The target was a DUF4442 domain-containing protein from Mesonia, possibly a single domain of it.

Target sequence: MMLTSKKINFYTFFKLPAAWWSGVRVTTLTSKTCETYVRYSWRNQNPFKSMYFAVQAMAAELSTGALILKQLEEKELKVSMLVLGMKSKYFKKAVGKIKFSCLDGDKIGHSLLELNTKKSICTCILTANGYDEEGDLVANFEFEWTFKLK

Starting minibinder sequence: DELERLLEKLLRRTDASEEVQEIFAAAIEAVKNGDTEAVKEALERYEEMPDDEDDSAQLFYFALLSYANGMADVFLDKLANNSIFKDYLKN

Structure prediction before any mutation:
């Protein structure tokens, strides 16, 4: 059985309720890329009529985490995975539908290869960029993930 | 019963494609008849459809998947204890 965007959204509903009920959804999931979206709404607003930064972080982080899960499934690997840290920059108020994309599938694959052959623990920095409906960059996220063989 | 009513309500609320709505209608009949193979077929057919942004369609899928795995009561309990979802379904 292949992991799909629909199955990640099922996981989000049960295991990441903060993300689901804030409106975070996965819409594209391949071996190399993952895209999430979230629509600005009354529920996820900040006091300045735009999206709360933590909701953006949840959507961005999910785009990286879901892509890792897809790679692990394809490689039949079992690892512990955890975010050690994140950096973010915000360039524009997030209103409307915001899409976050992680394009780092090859970077993840390389790190998992090193883990399986050279190390029992490794880290990998993954990038997720958020764009609004006008095509403008609203936020950039970097997540430092750690992987440990089980 | 409670699951069947929920599925019917979600089907009425969805604006997903007609093909998706036909899959869901068949799934409701399968649940009513206890036809687990028909439920699995409906799940497989929906997985092949393009992703929906419609929450009612997604929730229908979650309910049906939960039913297929013997977890319908767990799913319904999570919804019954969620005030946001209660508001979502009042219309």
């Amino acid at each position: 059985m292949m992991l799909t965007s629909k199955k990640i959204n099922f996981y989000t509903f049960f295991k990441l309720p903060a993300a689901w009920w804030s409106g975070v959804r996965v819409t594209t999931l391949t071996s190399k890329t993952c895209e999430t979206y979230v629509r600005y709404s009354w529920r996820n607003q900040n006091p300045f009529k735009s999206m709360y930064f933590a909701v953006q972080a949840m959507a961005a982080e999910l785009s990286t985490g879901a892509l890792i899960l897809k790679q692990l499934e394809e490689k039949e690997l079992k690892v512990s995975m955890l975010v050690l840290g994140m950096k973010s920059k915000y360039f524009k108020k997030a209103v409307g539908k915001i899409k976050f994309s992680c394009l780092d599938g090859d970077k993840i694959g390389h790190s998992l290869l090193e883990l399986n052959t050279k190390k029992s623990i490794c880290t990998c920095i993954l990038t997720a960029n958020g764009y609004d409906e006008e095509g403008d960059l609203v936020a950039n996220f970097e997540f430092e993930w750690t992987f440990k063989l089980k | 019963d409670e699951l069947e009513r929920l599925l019917e309500k979600l089907l009425r609320r969805t604006d997903a494609s007609e093909e998706v709505q036909e899959i869901f209608a068949a799934a409701i009949e399968a649940v009513k008849n206890g036809d687990t193979e028909a439920v699995k077929e409906a799940l497989e057919r929906y997985e092949e459809m393009p992703d929906d942004e419609d929450d009612s369609a997604q929730l229908f899928y979650f309910a049906l998947l939960s039913y297929a795995n013997g977890m319908a009561d767990v799913f319904l309990d999570k919804l019954a204890n969620n005030s946001i979802f209660k508001d979502y379904l009042k219309n």

All structures and binding effects here were computed, and confirming them would take experiments.

## Mutant 1

The starting binder, the first baseline, received Glu47His, Glu53Gln and Phe62Ala. Glu47 had hydrogen-bonded to target Thr4, touched Lys6 and paired with Lys7. Glu53 had contacted target Tyr37, Arg39 and Lys97, and Phe62 had rested against target Asn9, Phe10, Phe13 and Trp20.

Predicted affinity went down sharply, and no reliable complex emerged. Removing two acids and a large ring together probably cost both salt bridges and hydrophobic packing.

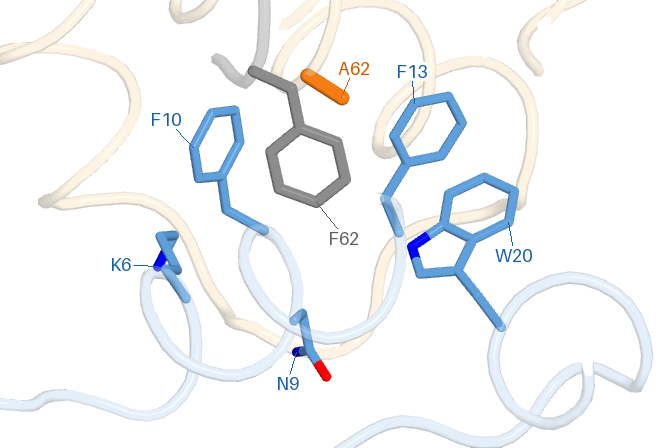
Phe62Ala near target Asn9, Phe10, Phe13 and Trp20, with the old side chain gray, the new one orange and target residues blue. Here and below, any dashes link polar atoms that lie close in one sampled model; the description keeps to bonds found in a majority of the models.

## Mutant 2

This mutant combined Glu53Phe, Ser66Phe and Phe85Leu. Glu53, in a loop, had formed salt bridges with target Arg39 and Lys97. Ser66 had grazed target Phe10 and Phe14, and Phe85 had touched target Trp21.

Modeling suggested that the binder lost much of its affinity, leaving its placement uncertain. The missing charge at 53 or crowding at 66 could have been responsible.

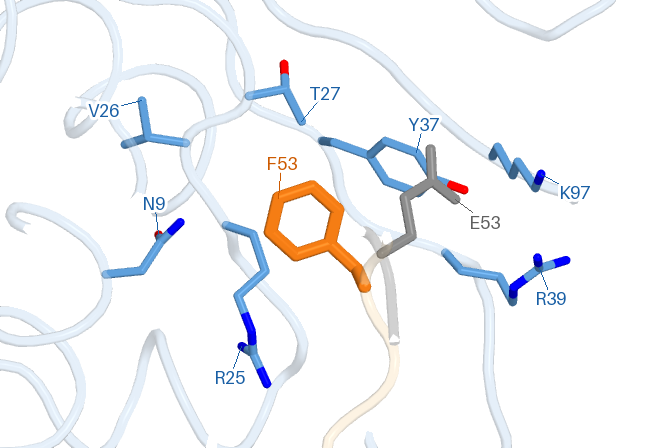
Glu53Phe near target Tyr37, Arg39 and Lys97.

## Mutant 3

Gln58Glu and Phe62Met in helix 4 accompanied Phe75Tyr in helix 5. Gln58 had touched target Trp20, Phe62 had lain against target Asn9, Phe10, Phe13 and Trp20, and Phe75 had met target Phe13 and Phe14.

In silico, affinity declined relative to the baseline. Glu58 gained a salt bridge to target Arg25 and a hydrogen bond to Asn9, and Tyr75 kept its partners. Met62 no longer reached Asn9, however, and binder Leu59 lost target Phe13. A flexible methionine may have filled this aromatic patch less well than a ring.

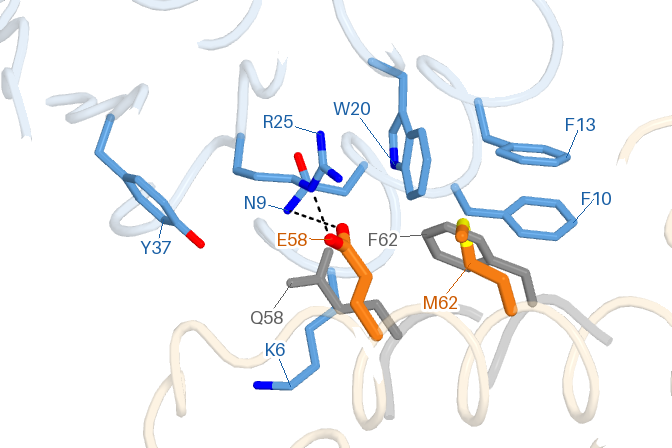
Phe62Met and Gln58Glu near target Asn9, Phe10, Phe13, Trp20 and Arg25.

## Mutant 4

The substitutions were Leu59Met, Tyr61Pro and Ile84Thr. Leu59 had packed against target Phe13 and Trp20, Tyr61 against target Lys6, and Ile84 against target Trp21.

Predicted affinity fell steeply, with no dependable binding mode. Proline lacks the backbone NH that a helix needs, so Pro61 may have distorted helix 4, though its effect was not isolated.

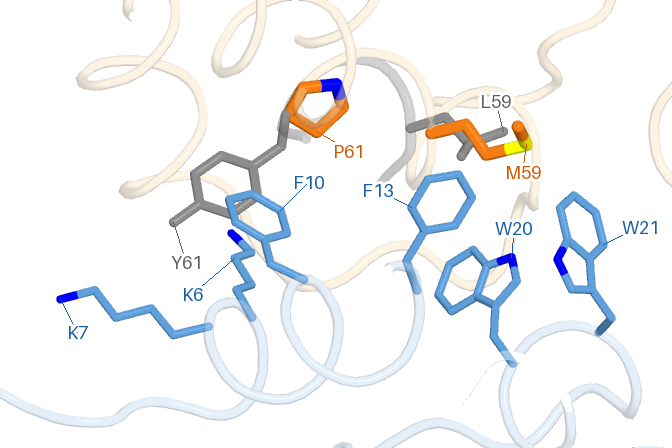
Leu59Met and Tyr61Pro near target Lys6, Phe13 and Trp20.

## Mutant 5

Gln58Glu was paired with Leu59Phe. Both original residues had touched target Trp20, and Leu59 had also met Phe13.

Modeling suggested that the binder gained affinity, and this mutant became the baseline. Glu58 formed a salt bridge with target Arg25 and a hydrogen bond with Trp20, while Phe59 reached target Trp21 as well as Phe13 and Trp20. An acid beside arginine and a larger ring among aromatics both plausibly helped, although Gln58Glu had not been enough in mutant 3.

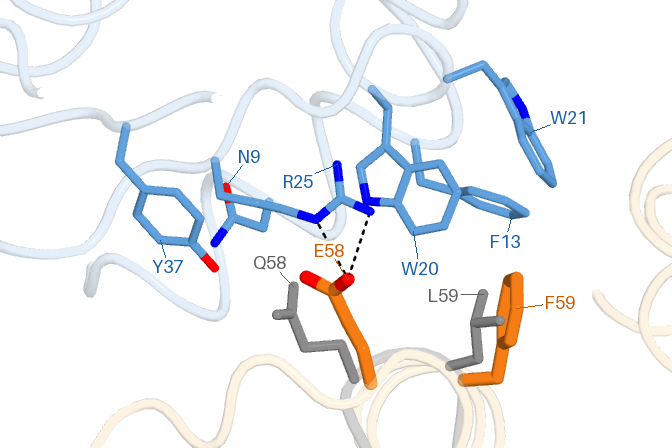
Gln58Glu and Leu59Phe near target Phe13, Trp20, Trp21 and Arg25.

## Mutant 6

Phe62Tyr and Leu65Phe altered the helix 4 residues that shared target Phe10. Phe62 had also contacted target Asn9, Phe13 and Trp20.

In silico, affinity was on par with the baseline, which stayed in place. Tyr62 kept those partners and hydrogen-bonded to Trp20, while binder Glu58 lost its hold on that tryptophan. Phe65 extended to target Met1 and Lys7. The gains and losses may have canceled.

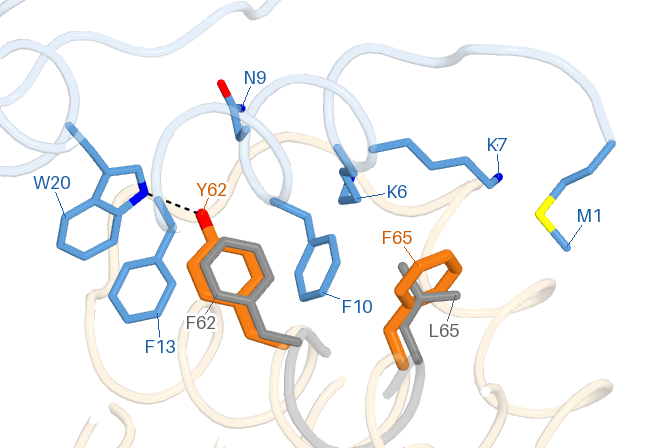
Phe62Tyr and Leu65Phe near target Met1, Lys7, Phe10, Phe13 and Trp20.

## Mutant 7

Phe62Leu came with Lys78Arg. Phe62 had spanned target Asn9, Phe10, Phe13 and Trp20, and Lys78, in helix 5, had leaned on target Phe14.

Predicted affinity went down. Arg78 added contact with target Phe13 and a hydrogen bond to the Phe14 backbone, but Leu62, like methionine before it, missed Asn9. Binder Asp51 and Asp55 also lost polar links to target Tyr37 and Arg25. The result fit a preference for a ring at 62, without clearing Arg78.

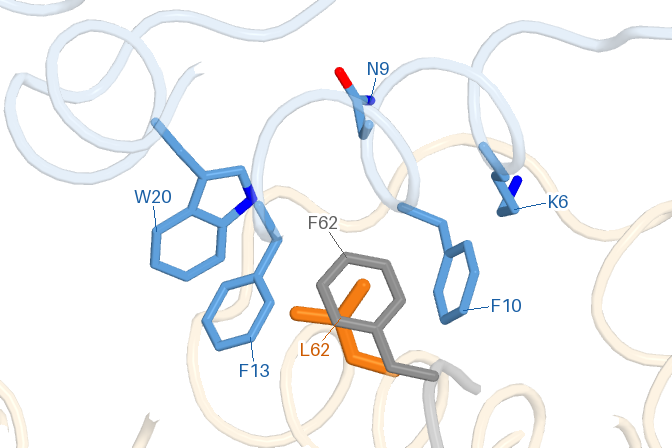
Phe62Leu near target Asn9, Phe10, Phe13 and Trp20.

## Mutant 8

This mutant carried Glu47Ala and Phe59Arg. Glu47, in helix 3, had engaged target Thr4, Lys6 and Lys7, while Phe59 had sat among target Phe13, Trp20 and Trp21.

Modeling suggested a large loss of affinity. Ala47 only brushed Lys6, and Arg59 scarcely reached Trp20. Alanine could not supply the acid's hydrogen bond or salt bridge, and arginine probably suited the aromatic patch poorly.

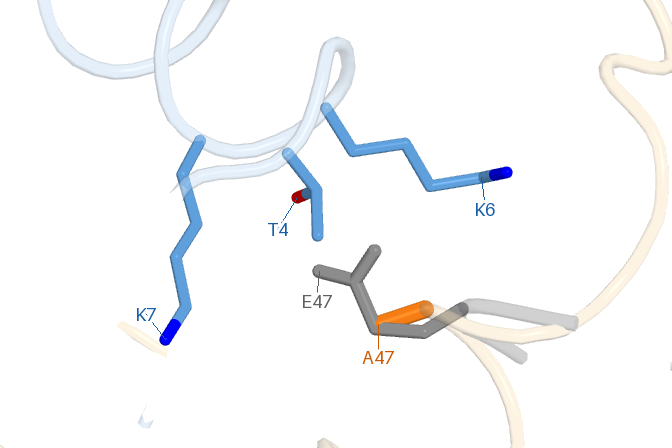
Glu47Ala near target Thr4, Lys6 and Lys7.

## Mutant 9

Asp51Phe and Glu53Asp in the loop were combined with Asn69Leu in helix 4. Asp51 had hydrogen-bonded to target Tyr37, and Glu53 had touched that ring while pairing with target Arg39 and Lys97. Asn69 had made no lasting contact.

In silico, affinity improved, and all three substitutions entered the baseline. Phe51 lay across Arg25, Thr27 and Tyr37 on the target's strands. Asp53 hydrogen-bonded to Tyr37 and kept the Arg39 salt bridge, though not the one to Lys97. Binder Asp55 also paired with Arg39, while Leu69 only grazed target Phe10. The loop may have benefited from covering more surface while keeping an acid near Arg39.

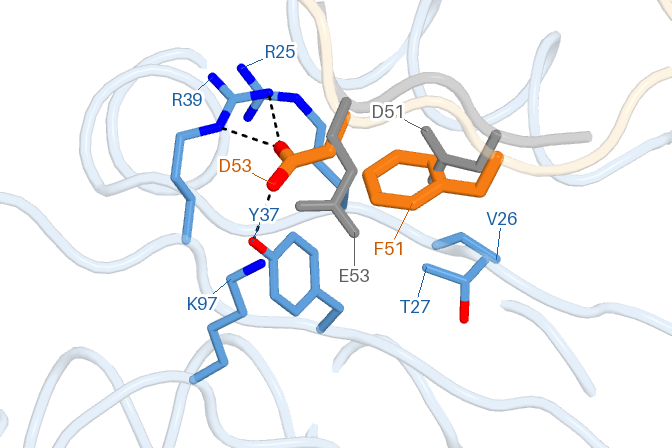
Asp51Phe and Glu53Asp near target Arg25, Thr27, Tyr37 and Arg39.

## Mutant 10

Glu47Lys, Met49Ile and Glu58Ala were made together. Glu47 had paired with target Lys7 and Glu58 with target Arg25, while the Met49 backbone had hydrogen-bonded to target Lys6.

Predicted affinity dropped sharply, and the binder could not be placed with confidence. The likely cause was removing both acids while putting a positive charge near the target's lysines.

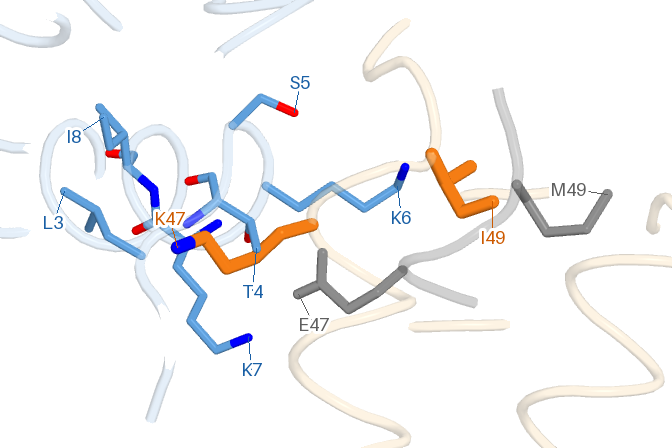
Glu47Lys and Met49Ile, laid onto the baseline's pose, near target Thr4, Lys6 and Lys7.

## Mutant 11

Leu65Met was paired with Lys78Val. Leu65 had touched target Phe10, and Lys78 had lain against target Phe13 and Phe14.

Modeling suggested that the binder roughly retained its affinity, so the baseline stood. Met65 still met Phe10, and Val78 kept only Phe13. Binder Asp55 lost its salt bridge to target Arg39. Positions 65 and 78 seemed to accept different nonpolar shapes.

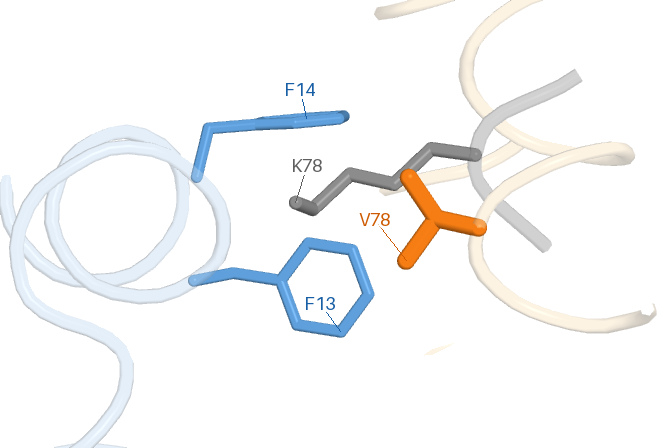
Lys78Val near target Phe13 and Phe14.

## Mutant 12

Asp55Ser and Tyr61Ala both changed helix 4. Asp55 had paired with target Arg39, and Tyr61 had packed against target Lys6.

In silico, affinity declined far below the baseline, and no convincing complex formed. Mutant 11 had shed the Asp55 salt bridge without evident cost, which cast suspicion on losing the Tyr61 ring. Asp55 might still have mattered for its charge or for local structure.

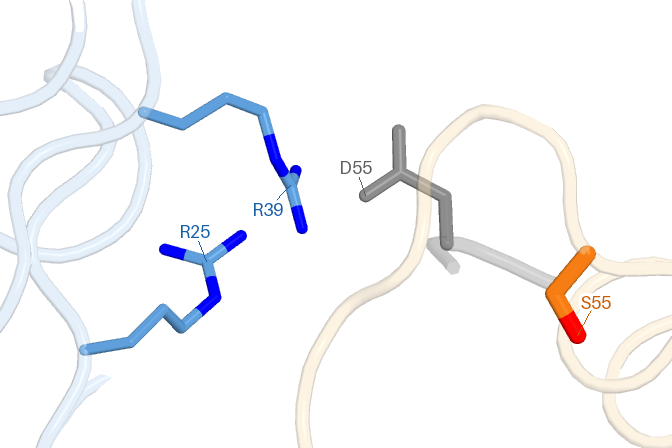
Asp55Ser, laid onto the baseline's pose, near target Arg25 and Arg39.

## Mutant 13

Glu58Asp and Phe85Leu each shrank a side chain. Glu58 had contacted target Trp20 and Arg25, and Phe85, in helix 6, had touched target Trp21.

Predicted affinity stayed about the same, and neither substitution was kept. Asp58 preserved the Trp20 contact and the Arg25 salt bridge, and Leu85 still reached Trp21. Charge apparently mattered more than length at 58, and Phe85Leu now looked an unlikely cause of mutant 2's decline.

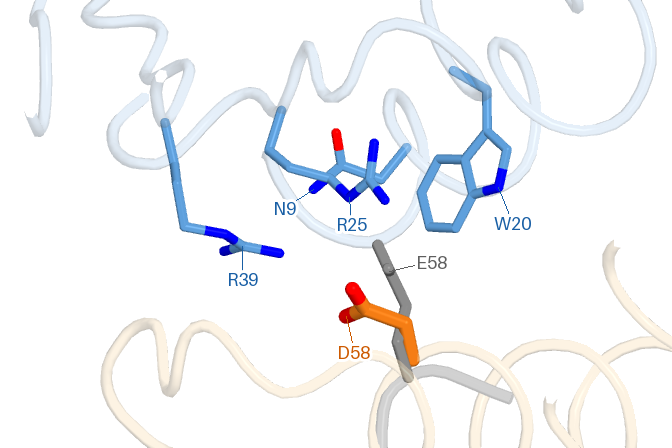
Glu58Asp near target Trp20 and Arg25.

## Mutant 14

This mutant combined Ala27Gly, Met49Ile and Lys78Arg. Ala27, in helix 2, had no persistent target contact. Met49 had bonded to target Lys6 through its backbone, and Lys78 had touched target Phe13 and Phe14.

Modeling suggested that the binder lost affinity. Ile49 kept the backbone bond, and Arg78 again bonded to the Phe14 backbone, but binder Phe51 slipped off target Arg25 and Thr27. Glycine may have loosened helix 2, although Arg78 had now appeared in two mutants with lower predicted affinity.

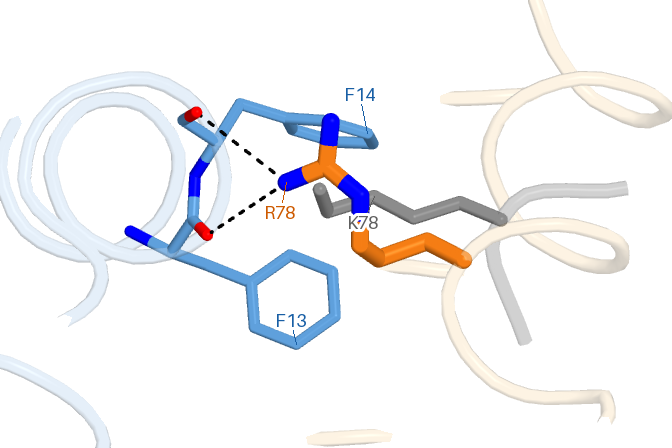
Lys78Arg near target Phe13 and Phe14.

## Mutant 15

Met49Ile was paired with Tyr88Ile. Met49 had made its backbone hydrogen bond to target Lys6, while Tyr88, in helix 6, had no regular partner on the target.

In silico, affinity improved, making this the new baseline. Ile49 kept the same bond, Ile88 made no lasting contact, and binder Asp55 lost its salt bridge to target Arg39. The contacts did not explain the gain.

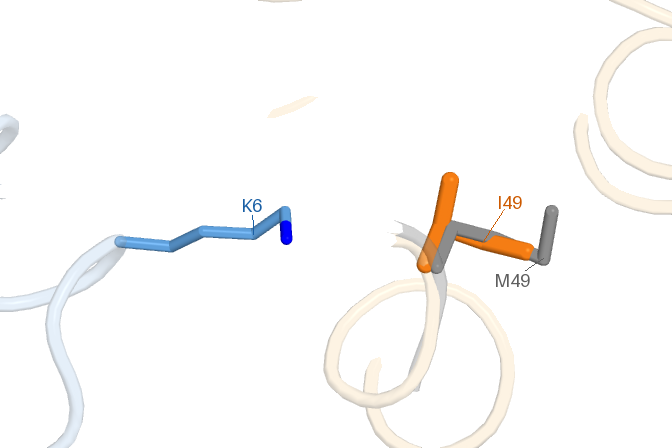
Met49Ile near target Lys6.

## Mutant 16

Ile49Glu was joined by Ser83Pro and Asp87Arg in helix 6. The Ile49 backbone had bonded to target Lys6, Ser83 had skimmed target Trp21, and Asp87 had no steady partner.

Predicted affinity was essentially unchanged, and the baseline remained. Glu49 kept the bond, while neither Pro83 nor Arg87 engaged the target. Position 49 probably tolerated such different side chains because it made its contact through the backbone.

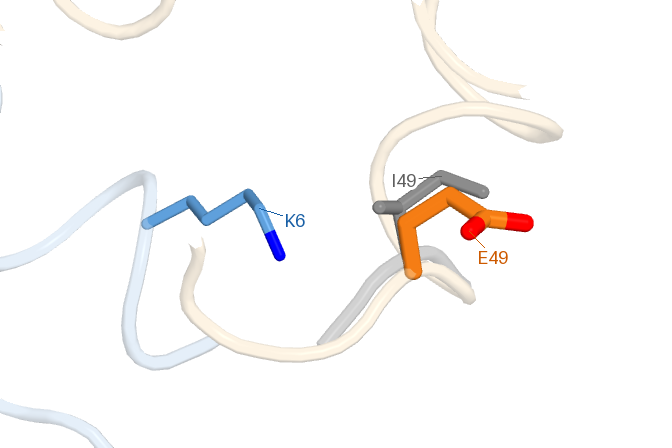
Ile49Glu near target Lys6.

## Mutant 17

Ser83Pro was combined with Phe85Tyr. Ser83 had only brushed target Trp21, and Phe85 no longer had a consistent contact in this baseline.

Modeling suggested that the binder retained about the same affinity, and the substitutions were not adopted. Tyr85 reached target Trp20, while Pro83 made no steady contact. This edge of the interface seemed permissive.

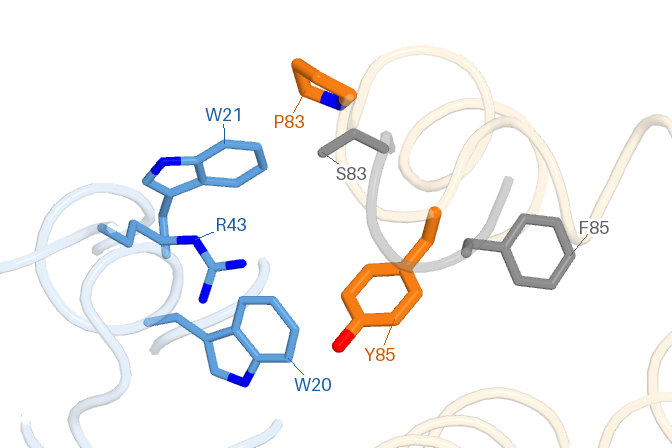
Phe85Tyr and Ser83Pro near target Trp20 and Trp21.

## What the predictions favored

The best design was mutant 15, with a confidently modeled interface and much higher predicted affinity than the start. It carried Met49Ile, Asp51Phe, Glu53Asp, Gln58Glu, Leu59Phe, Asn69Leu and Tyr88Ile.

Final sequence: DELERLLEKLLRRTDASEEVQEIFAAAIEAVKNGDTEAVKEALERYEEIPFDDDDSAEFFYFALLSYALGMADVFLDKLANNSIFKDILKN

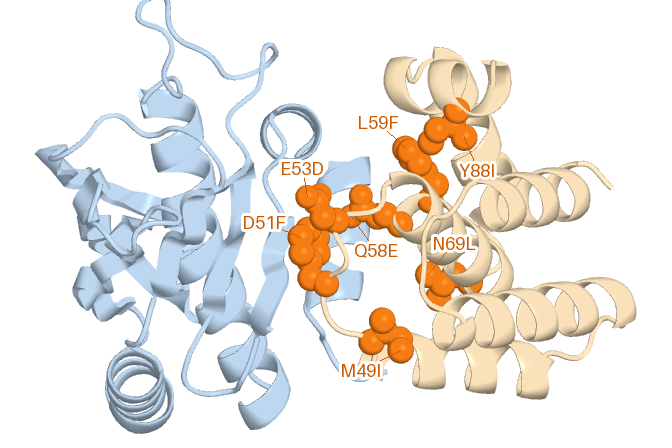
The final complex, with the target pale blue, the binder pale orange and side chains differing from the start as orange spheres.

The predictions favored aromatic rings at binder positions 59 and 62, against the target's helical patch of Phe10, Phe13 and Trp20. Binder Leu65, Phe75, Lys78 and Ile84 extended this cover, reaching target Phe14 and Trp21. Around it, acids faced the target's basic residues: Glu47 at Lys7, Asp53 at Arg39, and glutamate or aspartate at 58 beside Arg25. Binder Phe51 covered the strand surface at target Tyr37, while binder Tyr46, Tyr61 and the backbone of 49 held target Lys6. Positions 49, 65, 83 and 85 allowed some variety.

Predicted affinity fell in mutants that removed the acid at 47, 53, 55 or 58, lost the ring at 61 or 62, placed arginine at 59 or 78, or put proline or glycine within helix 4 or 2, respectively. These changes always came with others, so the modeling argued for avoiding them without establishing the cost of any one.